# Shaping an antibody Fv against a thioesterase

Target, a thioesterase from Streptosporangium carneum: MSDTRRHVFLRAVRFADVDSQGHVNNVRFFDYLEDARLEMFHLDLHREGETPFSGLVVARHEIDYRRPLTFRADPVRVESWVTEIKPVKFTLGYEIRDDETTFVRARSVLVAYNVERATPRRLEQHELDYLGRFLIAA

Starting Fv: VH: EVKLQESGPGLVAPSQSLSITCTVSGFSLTSYGVNWVRQPPGKGLEWLGMIFWNGKTYYNSALKSRLSISKDNSKSQVFLKMNSLQTDDTARYYCARALGKGYEDETSYWGQGTSVTVSS VL: DIELTQSPASLAVSLGQRATISCRASKSLGELEGRLMFWYQQKPGQPPKLLIYLIKNRASGVPDRFWGSGSGTDFTLNIHPVEEEDAATYYCQHPYNLRATFGAGTKLEIK

Predicted structure:
């Protein structure tokens, strides 16, 4: 069954991500999640000629390290979805995986800010519509 | 092999309109957007605007009232039109393919540019 | 809109030494969207060429002596060691709100 409500980002495993044990360093997985958010909320929207999000700030991360990820030529998938939408924030779920293995499961709470005022702002309708495309209720 | 090539009039009188055609090959205009950038002699790069794969357009706010960008997907051509030219519109005009998805796009593609002189 | 201020406007550097070129945004960029910083190299008579994307990643074929860094409002391009072929003008660029803003450029000359 296709899950078209998940955003899929293909991320290379870089040599610099890997520690002396041959595994991606646990701290580096936050970079994978951030790269996925950059793709989902800025680059994909930019390519579509749609207004990108601005001022998204992570308020909370939760991450489970399920299996070691080793260096490999093939990229991994960072799959992202929305579990909850509030007026000024929303929650993302993530998996870093391939067809066989889930390496990481995570979630993040993201708050929308007005960058110049440095204050929380309401999500705009076009942002709510975009988030709704990926909404998978927990 | 991705290529872009600009074709324009060379010399234009003040107050007239400029039309430049960007002909592309090696990619589809239904998959990529195109930027327009100009460079006055001895000066820096100035972004003019872009047209996205879906036909949406965005323009430099200082020039918006004088600019129009359009395309013909079947002819692989993108068009820049600028009205009410003045001598300070003299520049080399470039078209460039928009950068690709994520970090996978390791190369940008620009045309060689076409020189436009606005002079009576 | 956003402005990018490059410094210095021109720079003369001896072969083998380091060149450092700065790009400063007129507004604080959001933490995530601030990652969208690009560097271009333009040699005389040629179109610009992408050098660095997303602050620090080298485009295809770009040698290791080029590297970028930065965050917030302040970004840098470094070249070390400088070689003769590096004589060019360098531009930073950020696609703010569906627009592409370029810095004014920094001309690098070899002493």
């Amino acid at each position: 069954m296709s899950d078209t409500r998940r955003h899929v980002f293909l991320r290379a495993v870089r040599f610099a991500d890997v520690d002396s044990q041959g595994h991606v360093n646990n701290v580096r997985f936050f970079d994978y999640l951030e790269d996925a958010r950059l793709e989902m909320f800025h680059l994909d929207l930019h390519r579509e000629g749609e207004t990108p999000f601005s001022g998204l700030v992570v308020a909370r991360h939760e991450i489970d390290y399920r299996r070691p990820l080793t260096f490999r030529a093939d990229p991994v998938r960072v799959e992202s979805w929305v579990t909850e939408i509030k007026p000024v924030k929303f929650t993302l779920g993530y998996e870093i995986r391939d067809d066989e293995t889930t390496f990481v499961r995570a979630r993040s709470v993201l708050v929308a800010y007005n960058v110049e005022r440095a204050t929380p702002r309401r999500l705009e309708q076009h942002e709510l519509d975009y988030l709704g495309r990926f909404l998978i209720a927990a | 092999e991705v290529k872009l090539q600009e074709s324009g009039p060379g010399l234009v009188a003040p107050s007239q309109s400029l039309s430049i055609t960007c002909t592309v090959s090696g990619f589809s205009l239904t998959s990529y957007g195109v930027n327009w950038v100009r460079q006055p002699p001895g000066k820096g790069l100035e972004w003019l605007g872009m047209i996205f794969w879906n036909g949406k357009t965005y323009y430099n706010s200082a020039l918006k009232s004088r600019l129009s960008i359009s395309k013909d997907n079947s002819k692989s051509q993108v068009f820049l039109k600028m009205n009410s030219l003045q001598t300070d519109d003299t520049a080399r005009y470039y078209c460039a393919r928009a950068l690709g998805k994520g970090y996978e796009d390791e190369t940008s593609y620009w045309g060689q540019g076409t020189s436009v002189t606005v002079s009576s | 809109d956003i402005e990018l201020t490059q410094s210095p406007a021109s720079l003369a550097v001896s072969l083998g030494q380091r060149a450092t070129i700065s790009c400063r945004a007129s507004k604080s960029l959001g933490e995530l969207e601030g990652r969208l910083m690009f560097w271009y190299q333009q040699k005389p008579g040629q179109p610009p060429k992408l050098l660095i994307y997303l602050i620090k990643n080298r485009a295809s074929g770009v040698p290791d002596r080029f590297w970028g860094s930065g965050s917030g409002t302040d970004f840098t391009l470094n070249i070390h060691p400088v070689e003769e072929e590096d004589a060019a003008t360098y531009y930073c660029q950020h696609p703010y709100n569906l627009r592409a803003t370029f810095g004014a450029g920094t001309k690098l000359e070899i002493k």

The site centres on a helical stretch of the target, from Glu34 to Glu48, and the loop after it. Acidic side chains lie among leucines and histidines there.

Binder residues are marked HC (heavy chain) or LC (light chain), and unmarked residues are the target's. Numbering is sequential along each chain. All structures and outcomes here are computed predictions, not measurements. Each design modifies the incumbent, the best design so far, and only improvements carry forward.

## CDR-H3 and the light-chain loops

Q: Would HC Y103F + LC L29V + LC R35S hurt the binder's predicted grip?

A: Yes, it would weaken greatly. In the incumbent, HC Tyr103 rests against Phe9, LC Leu29 grazes Val115, and LC Arg35 forms salt bridges with Glu34 and Asp35. The variant cannot be placed reliably, and no single substitution can be blamed.

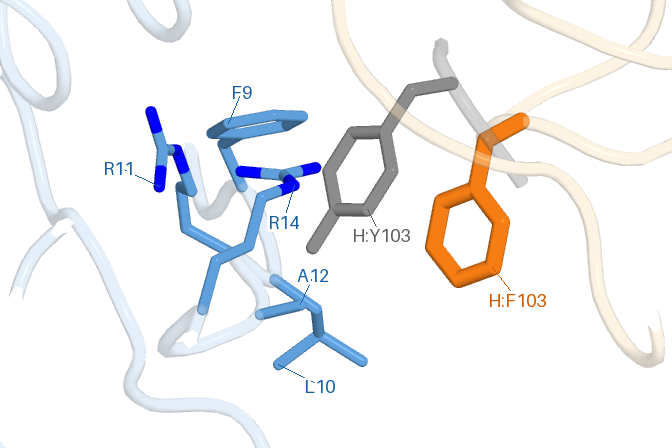
HC Y103F near Phe9, Ala12 and Arg14, with the old side chain gray, the new one orange and target residues blue. The close-ups each come from a single predicted structure, whose polar contacts are dashed; the text counts only contacts that most of the models share.

Q: Is HC E106N likely to harm modelled binding?

A: No, it is likely neutral. Neither side chain keeps contact with the target, so the charge appears dispensable.

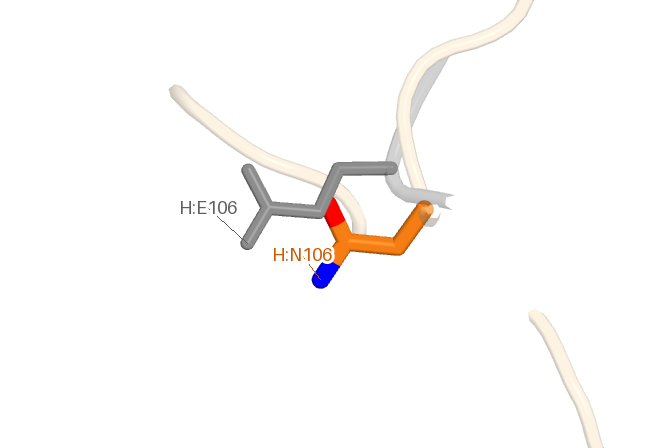
HC E106N, with no target residue close enough to draw.

Q: Is HC K101G + HC Y103N + LC L98M predicted to bind less or more avidly than the incumbent?

A: Far less avidly. Beforehand, HC Lys101 lies against Arg47, HC Tyr103 against Phe9, and LC Leu98 among His46, Gly49, Glu50 and Pro52. No dependable pose emerges to show which change matters.

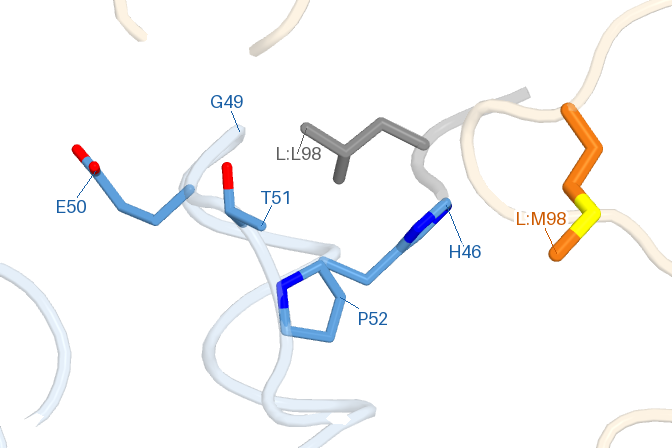
LC L98M, overlaid on the earlier pose, near His46, Gly49, Glu50 and Pro52.

## CDR-H2 and CDR-L1

Q: Would HC W53K loosen the modelled grip?

A: No, it would improve it, and this design becomes the incumbent. HC Trp53 hydrogen-bonds to Glu48 and the Arg47 backbone. Lysine still lies against Glu48 but trades those bonds for a salt bridge, suggesting that an opposite charge suits this acid better.

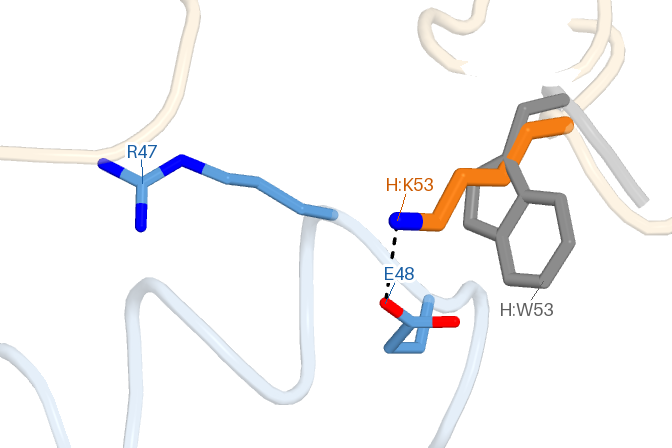
HC W53K beside Arg47 and Glu48.

Q: Is HC K56N + HC E104Y + LC E33Q expected to harm binding?

A: Yes, severely. Both HC positions only brush the target, before and after. LC Glu33 contacts His42 and Ser54 and hydrogen-bonds to the Gly55 backbone, whereas glutamine keeps only His42. LC Lys27 also loses its salt bridge to Glu116, and LC Leu32 some packing. CDR-L1 looks disturbed, though the cause is not isolated.

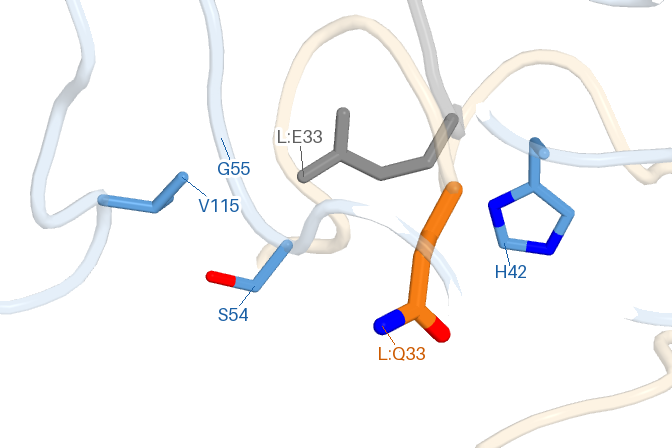
LC E33Q near His42, Ser54, Gly55 and Val115.

Q: Does LC E33D bind less or more avidly in the prediction?

A: Less avidly. Aspartate keeps the charge but is one carbon shorter. It loses Ser54 and the Gly55 hydrogen bond and scarcely reaches His42, so length probably matters. The backbone bond from HC Gly102 to Glu39 also disappears.

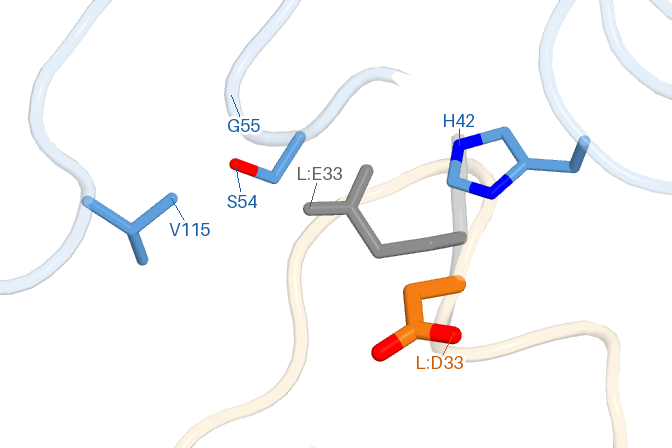
LC E33D near His42, Ser54 and Gly55.

## The tip of CDR-H3

Q: Would HC Y103W hurt the predicted grip?

A: No, it should hold steady. Tyrosine contacts Phe9 and Arg14 in this incumbent, while tryptophan meets Phe9, Asp35, Leu38 and Leu43. The larger ring finds other partners without a net benefit.

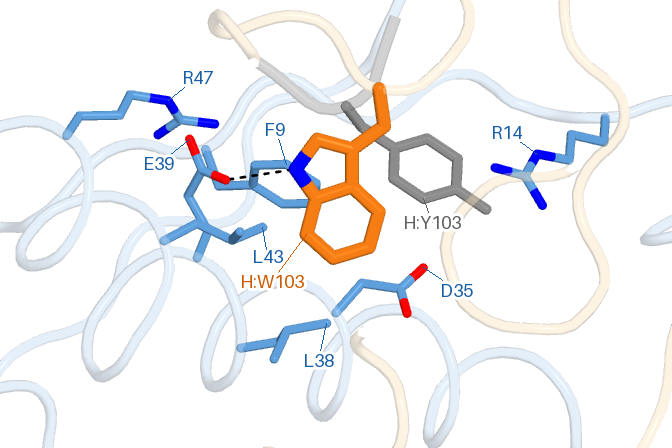
HC Y103W among Phe9, Arg14, Asp35, Leu38 and Leu43.

Q: Is HC G102K likely to damage computed binding?

A: No, it is likely neutral. The backbone bond to Glu39 goes, and lysine finds no lasting partner. New contacts may compensate: LC Leu54 meets Leu43, and LC Asn57 hydrogen-bonds to Arg14.

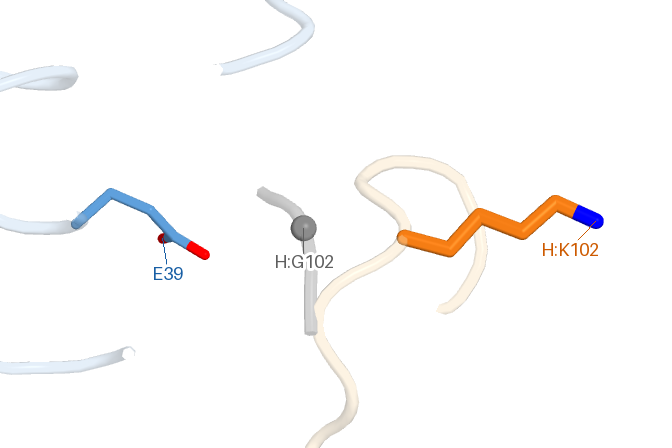
HC G102K beside Glu39.

Q: Is HC E104Y expected to bind less or more avidly?

A: About equally. Glutamate only skims Ala12, and tyrosine makes no steady contact. The earlier setback involving this substitution therefore probably arises from its companions or their combination.

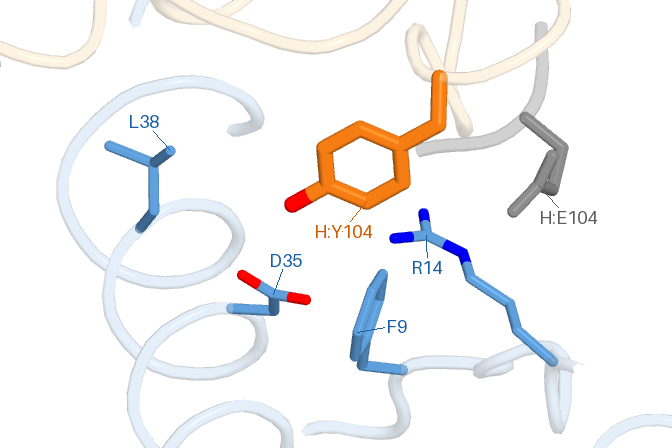
HC E104Y near Phe9, Arg14, Asp35 and Leu38, with the old binder overlaid on the new pose.

## Around His46 and the acidic patches

Q: Would HC F52R weaken the modelled grip?

A: Yes, greatly. HC Phe52 sits against His46 and Gly49. Arginine keeps both and adds hydrogen bonds to His46, so the contacts do not explain the loss. Partly burying a charge may cost more than those bonds repay.

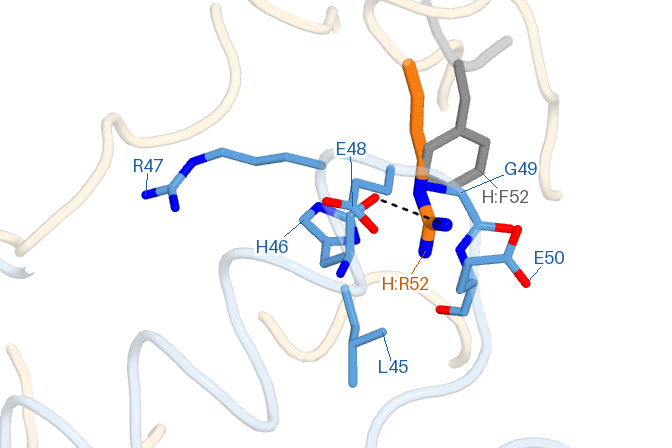
HC F52R beside His46, Gly49 and their neighbours.

Q: Is HC K53G + HC K101G + LC R35K predicted to be harmful?

A: Yes, it is. The glycines give up the Glu48 salt bridge and the packing against Arg47, respectively. LC Lys35 retains Glu34 and Leu38 but misses Asp35. Any of these losses could contribute, as could LC Lys56 approaching the similarly charged Arg28.

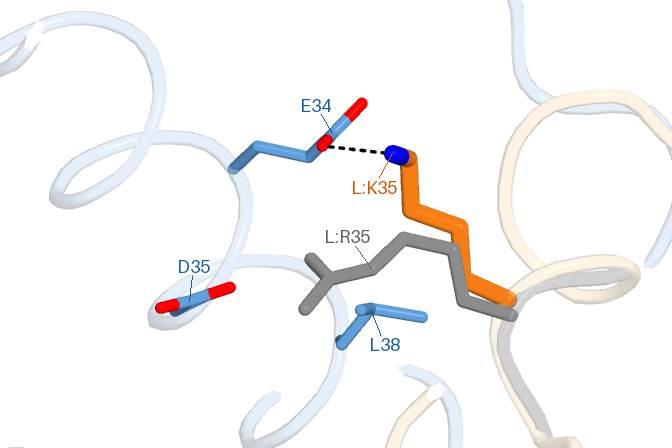
LC R35K beside Glu34, Asp35 and Leu38.

Q: Does LC P95I bind less or more avidly, as modelled?

A: More avidly, and it joins HC W53K in the incumbent. The contacts do not explain why. Proline rests on His46, which isoleucine only grazes, while HC Tyr58 loses its bond to Gly49 and LC Glu33 leaves Ser54. LC Asn57 does gain a bond to Arg14, and removing proline may let the loop relax.

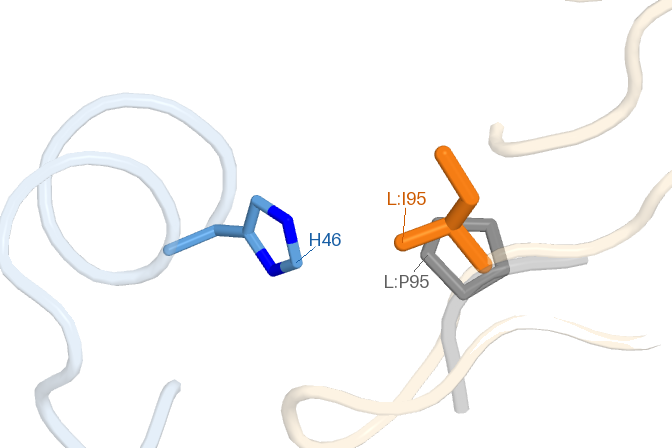
LC P95I beside His46.

Q: Would LC Y96S hurt the predicted grip?

A: No, it should stay about level. Tyrosine merely brushes Ser54 and serine has no stable contact, so the ring seems to contribute little. Elsewhere, LC Glu33 regains Ser54 and LC Leu36 regains Leu38.

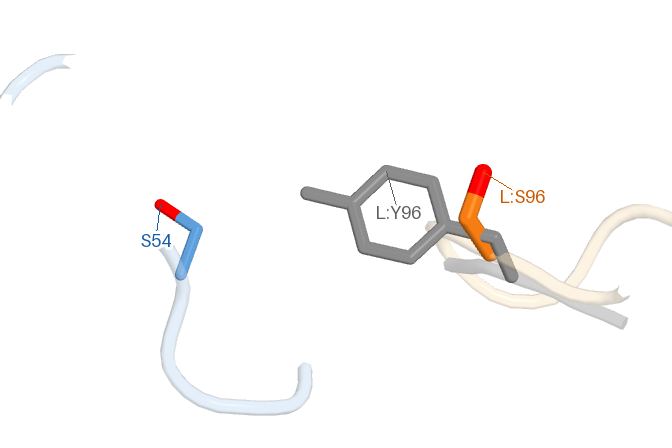
LC Y96S near Ser54.

Q: Is HC L99F + HC S108T + LC I55L likely to harm computed binding?

A: No, it is likely beneficial, and all three carry forward. HC position 99 only grazes Arg47 with either side chain, and the other two make no steady contact. LC Leu36 gains Leu38 and His42, and LC Glu33 gains Ser54, while LC Leu32 loses Glu34 and LC Asn57 loses Arg14. The benefit may be indirect and cannot be assigned to one substitution.

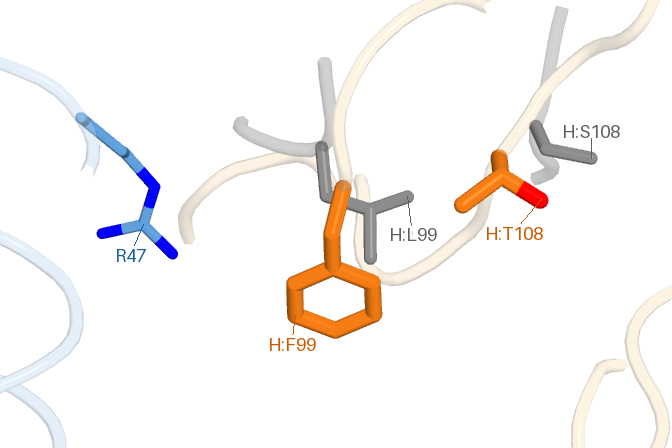
HC L99F + HC S108T, shown with Arg47.

## CDR-L1 along the helix

Q: Is LC L36A predicted to bind less or more avidly?

A: About equally. Alanine keeps His42 but loses Leu38. LC Leu32 and LC Glu33 also leave His42, and the salt bridge from LC Lys27 to Glu116 breaks. Gains may offset this: LC Ile95 meets His46, and LC Asn57 bonds to Arg14.

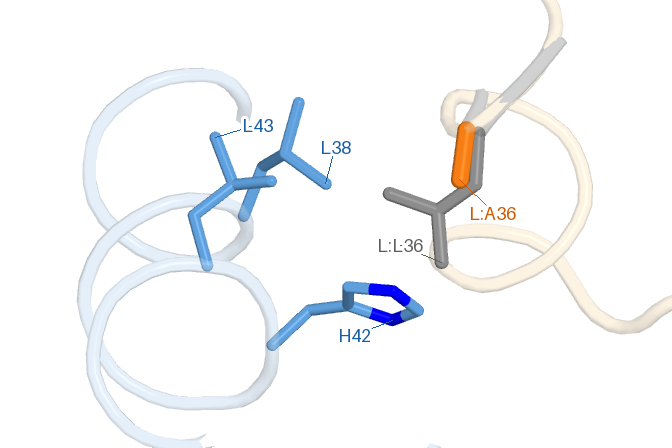
LC L36A near Leu38, His42 and Leu43.

Q: Would LC R35K alone hurt the modelled grip?

A: No, it should hold steady. Lysine drops the Asp35 salt bridge but keeps Glu34 and Leu38, which apparently suffices. This points toward the glycines in the earlier combination, although the incumbent has since changed.

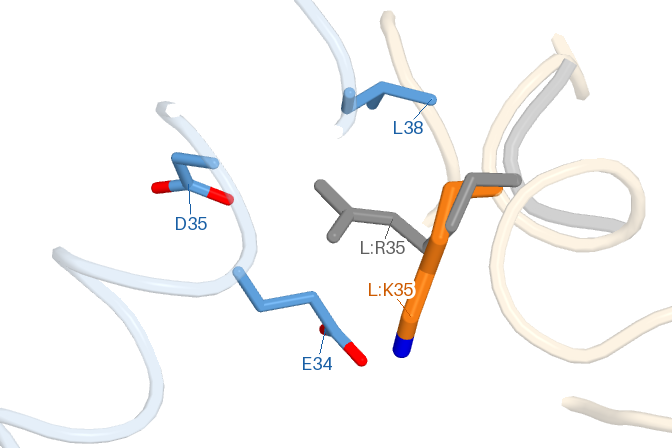
LC R35K with Glu34, Asp35 and Leu38.

Q: Is HC Y58P + HC Y103D + LC L32Y expected to harm binding?

A: Yes, it is. HC Pro58 loses a faint Gly49 contact, and HC Asp103 gives up the tyrosine's contacts with Ala12, Pro75 and the Ala73 backbone. LC Tyr32 trades Arg37 and His42 for Phe53, Ser54 and Leu56, and bonds to the Phe41 and Phe53 backbones. These gains evidently do not rescue the combination, and the individual effects remain unresolved.

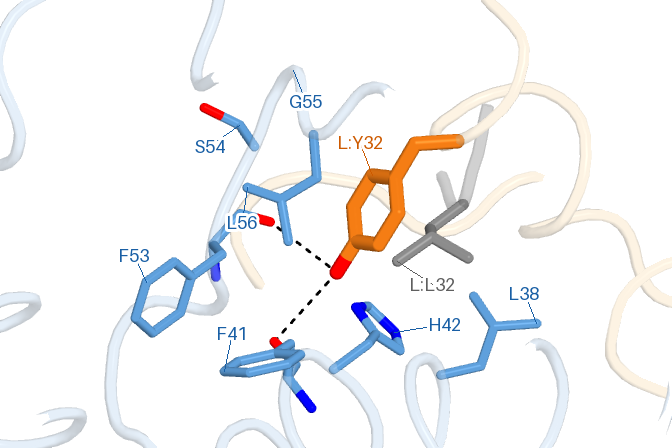
LC L32Y among Leu38, Phe41, His42, Phe53 and Leu56.

## The whole interface

The best design carries HC W53K + HC L99F + HC S108T + LC I55L + LC P95I and is predicted to bind far better than the start.

Its sequence: VH: EVKLQESGPGLVAPSQSLSITCTVSGFSLTSYGVNWVRQPPGKGLEWLGMIFKNGKTYYNSALKSRLSISKDNSKSQVFLKMNSLQTDDTARYYCARAFGKGYEDETTYWGQGTSVTVSS VL: DIELTQSPASLAVSLGQRATISCRASKSLGELEGRLMFWYQQKPGQPPKLLIYLLKNRASGVPDRFWGSGSGTDFTLNIHPVEEEDAATYYCQHIYNLRATFGAGTKLEIK

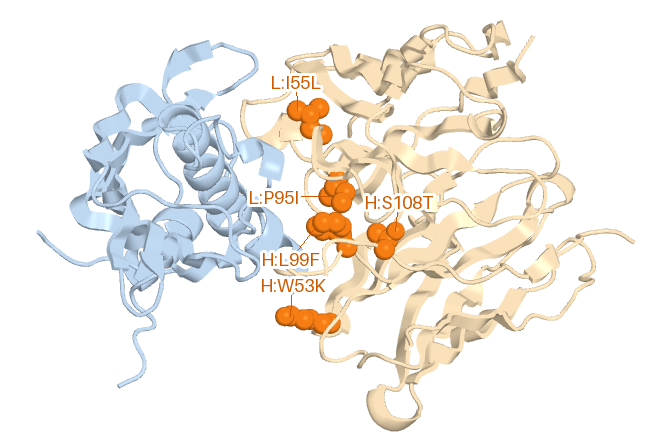
The final complex, with the target pale blue, the binder pale orange and side chains that differ from the start as orange spheres.

Near the end of the helical stretch, the predictions favor a positive side chain at HC 53 to pair with Glu48, and phenylalanine over arginine at HC 52 against His46. LC Leu98 also covers this patch, though it is never varied alone. Isoleucine is favored over proline at LC 95, for unclear reasons.

In CDR-L1, they favor glutamate at LC 33, probably because it reaches the Gly55 backbone. Either arginine or lysine serves at LC 35, facing Glu34. Leucines at LC 32, 36 and 54 cover the surface around Leu38, although LC 36 tolerates alanine. In CDR-H3, HC 103 accepts tyrosine or tryptophan, and its other replacements appear only in unfavorable combinations.

The predictions argue against shortening LC Glu33, putting arginine at HC 52 and, less certainly, reducing both HC Lys53 and HC Lys101 to glycine. Extra contacts alone are no assurance of better predicted binding.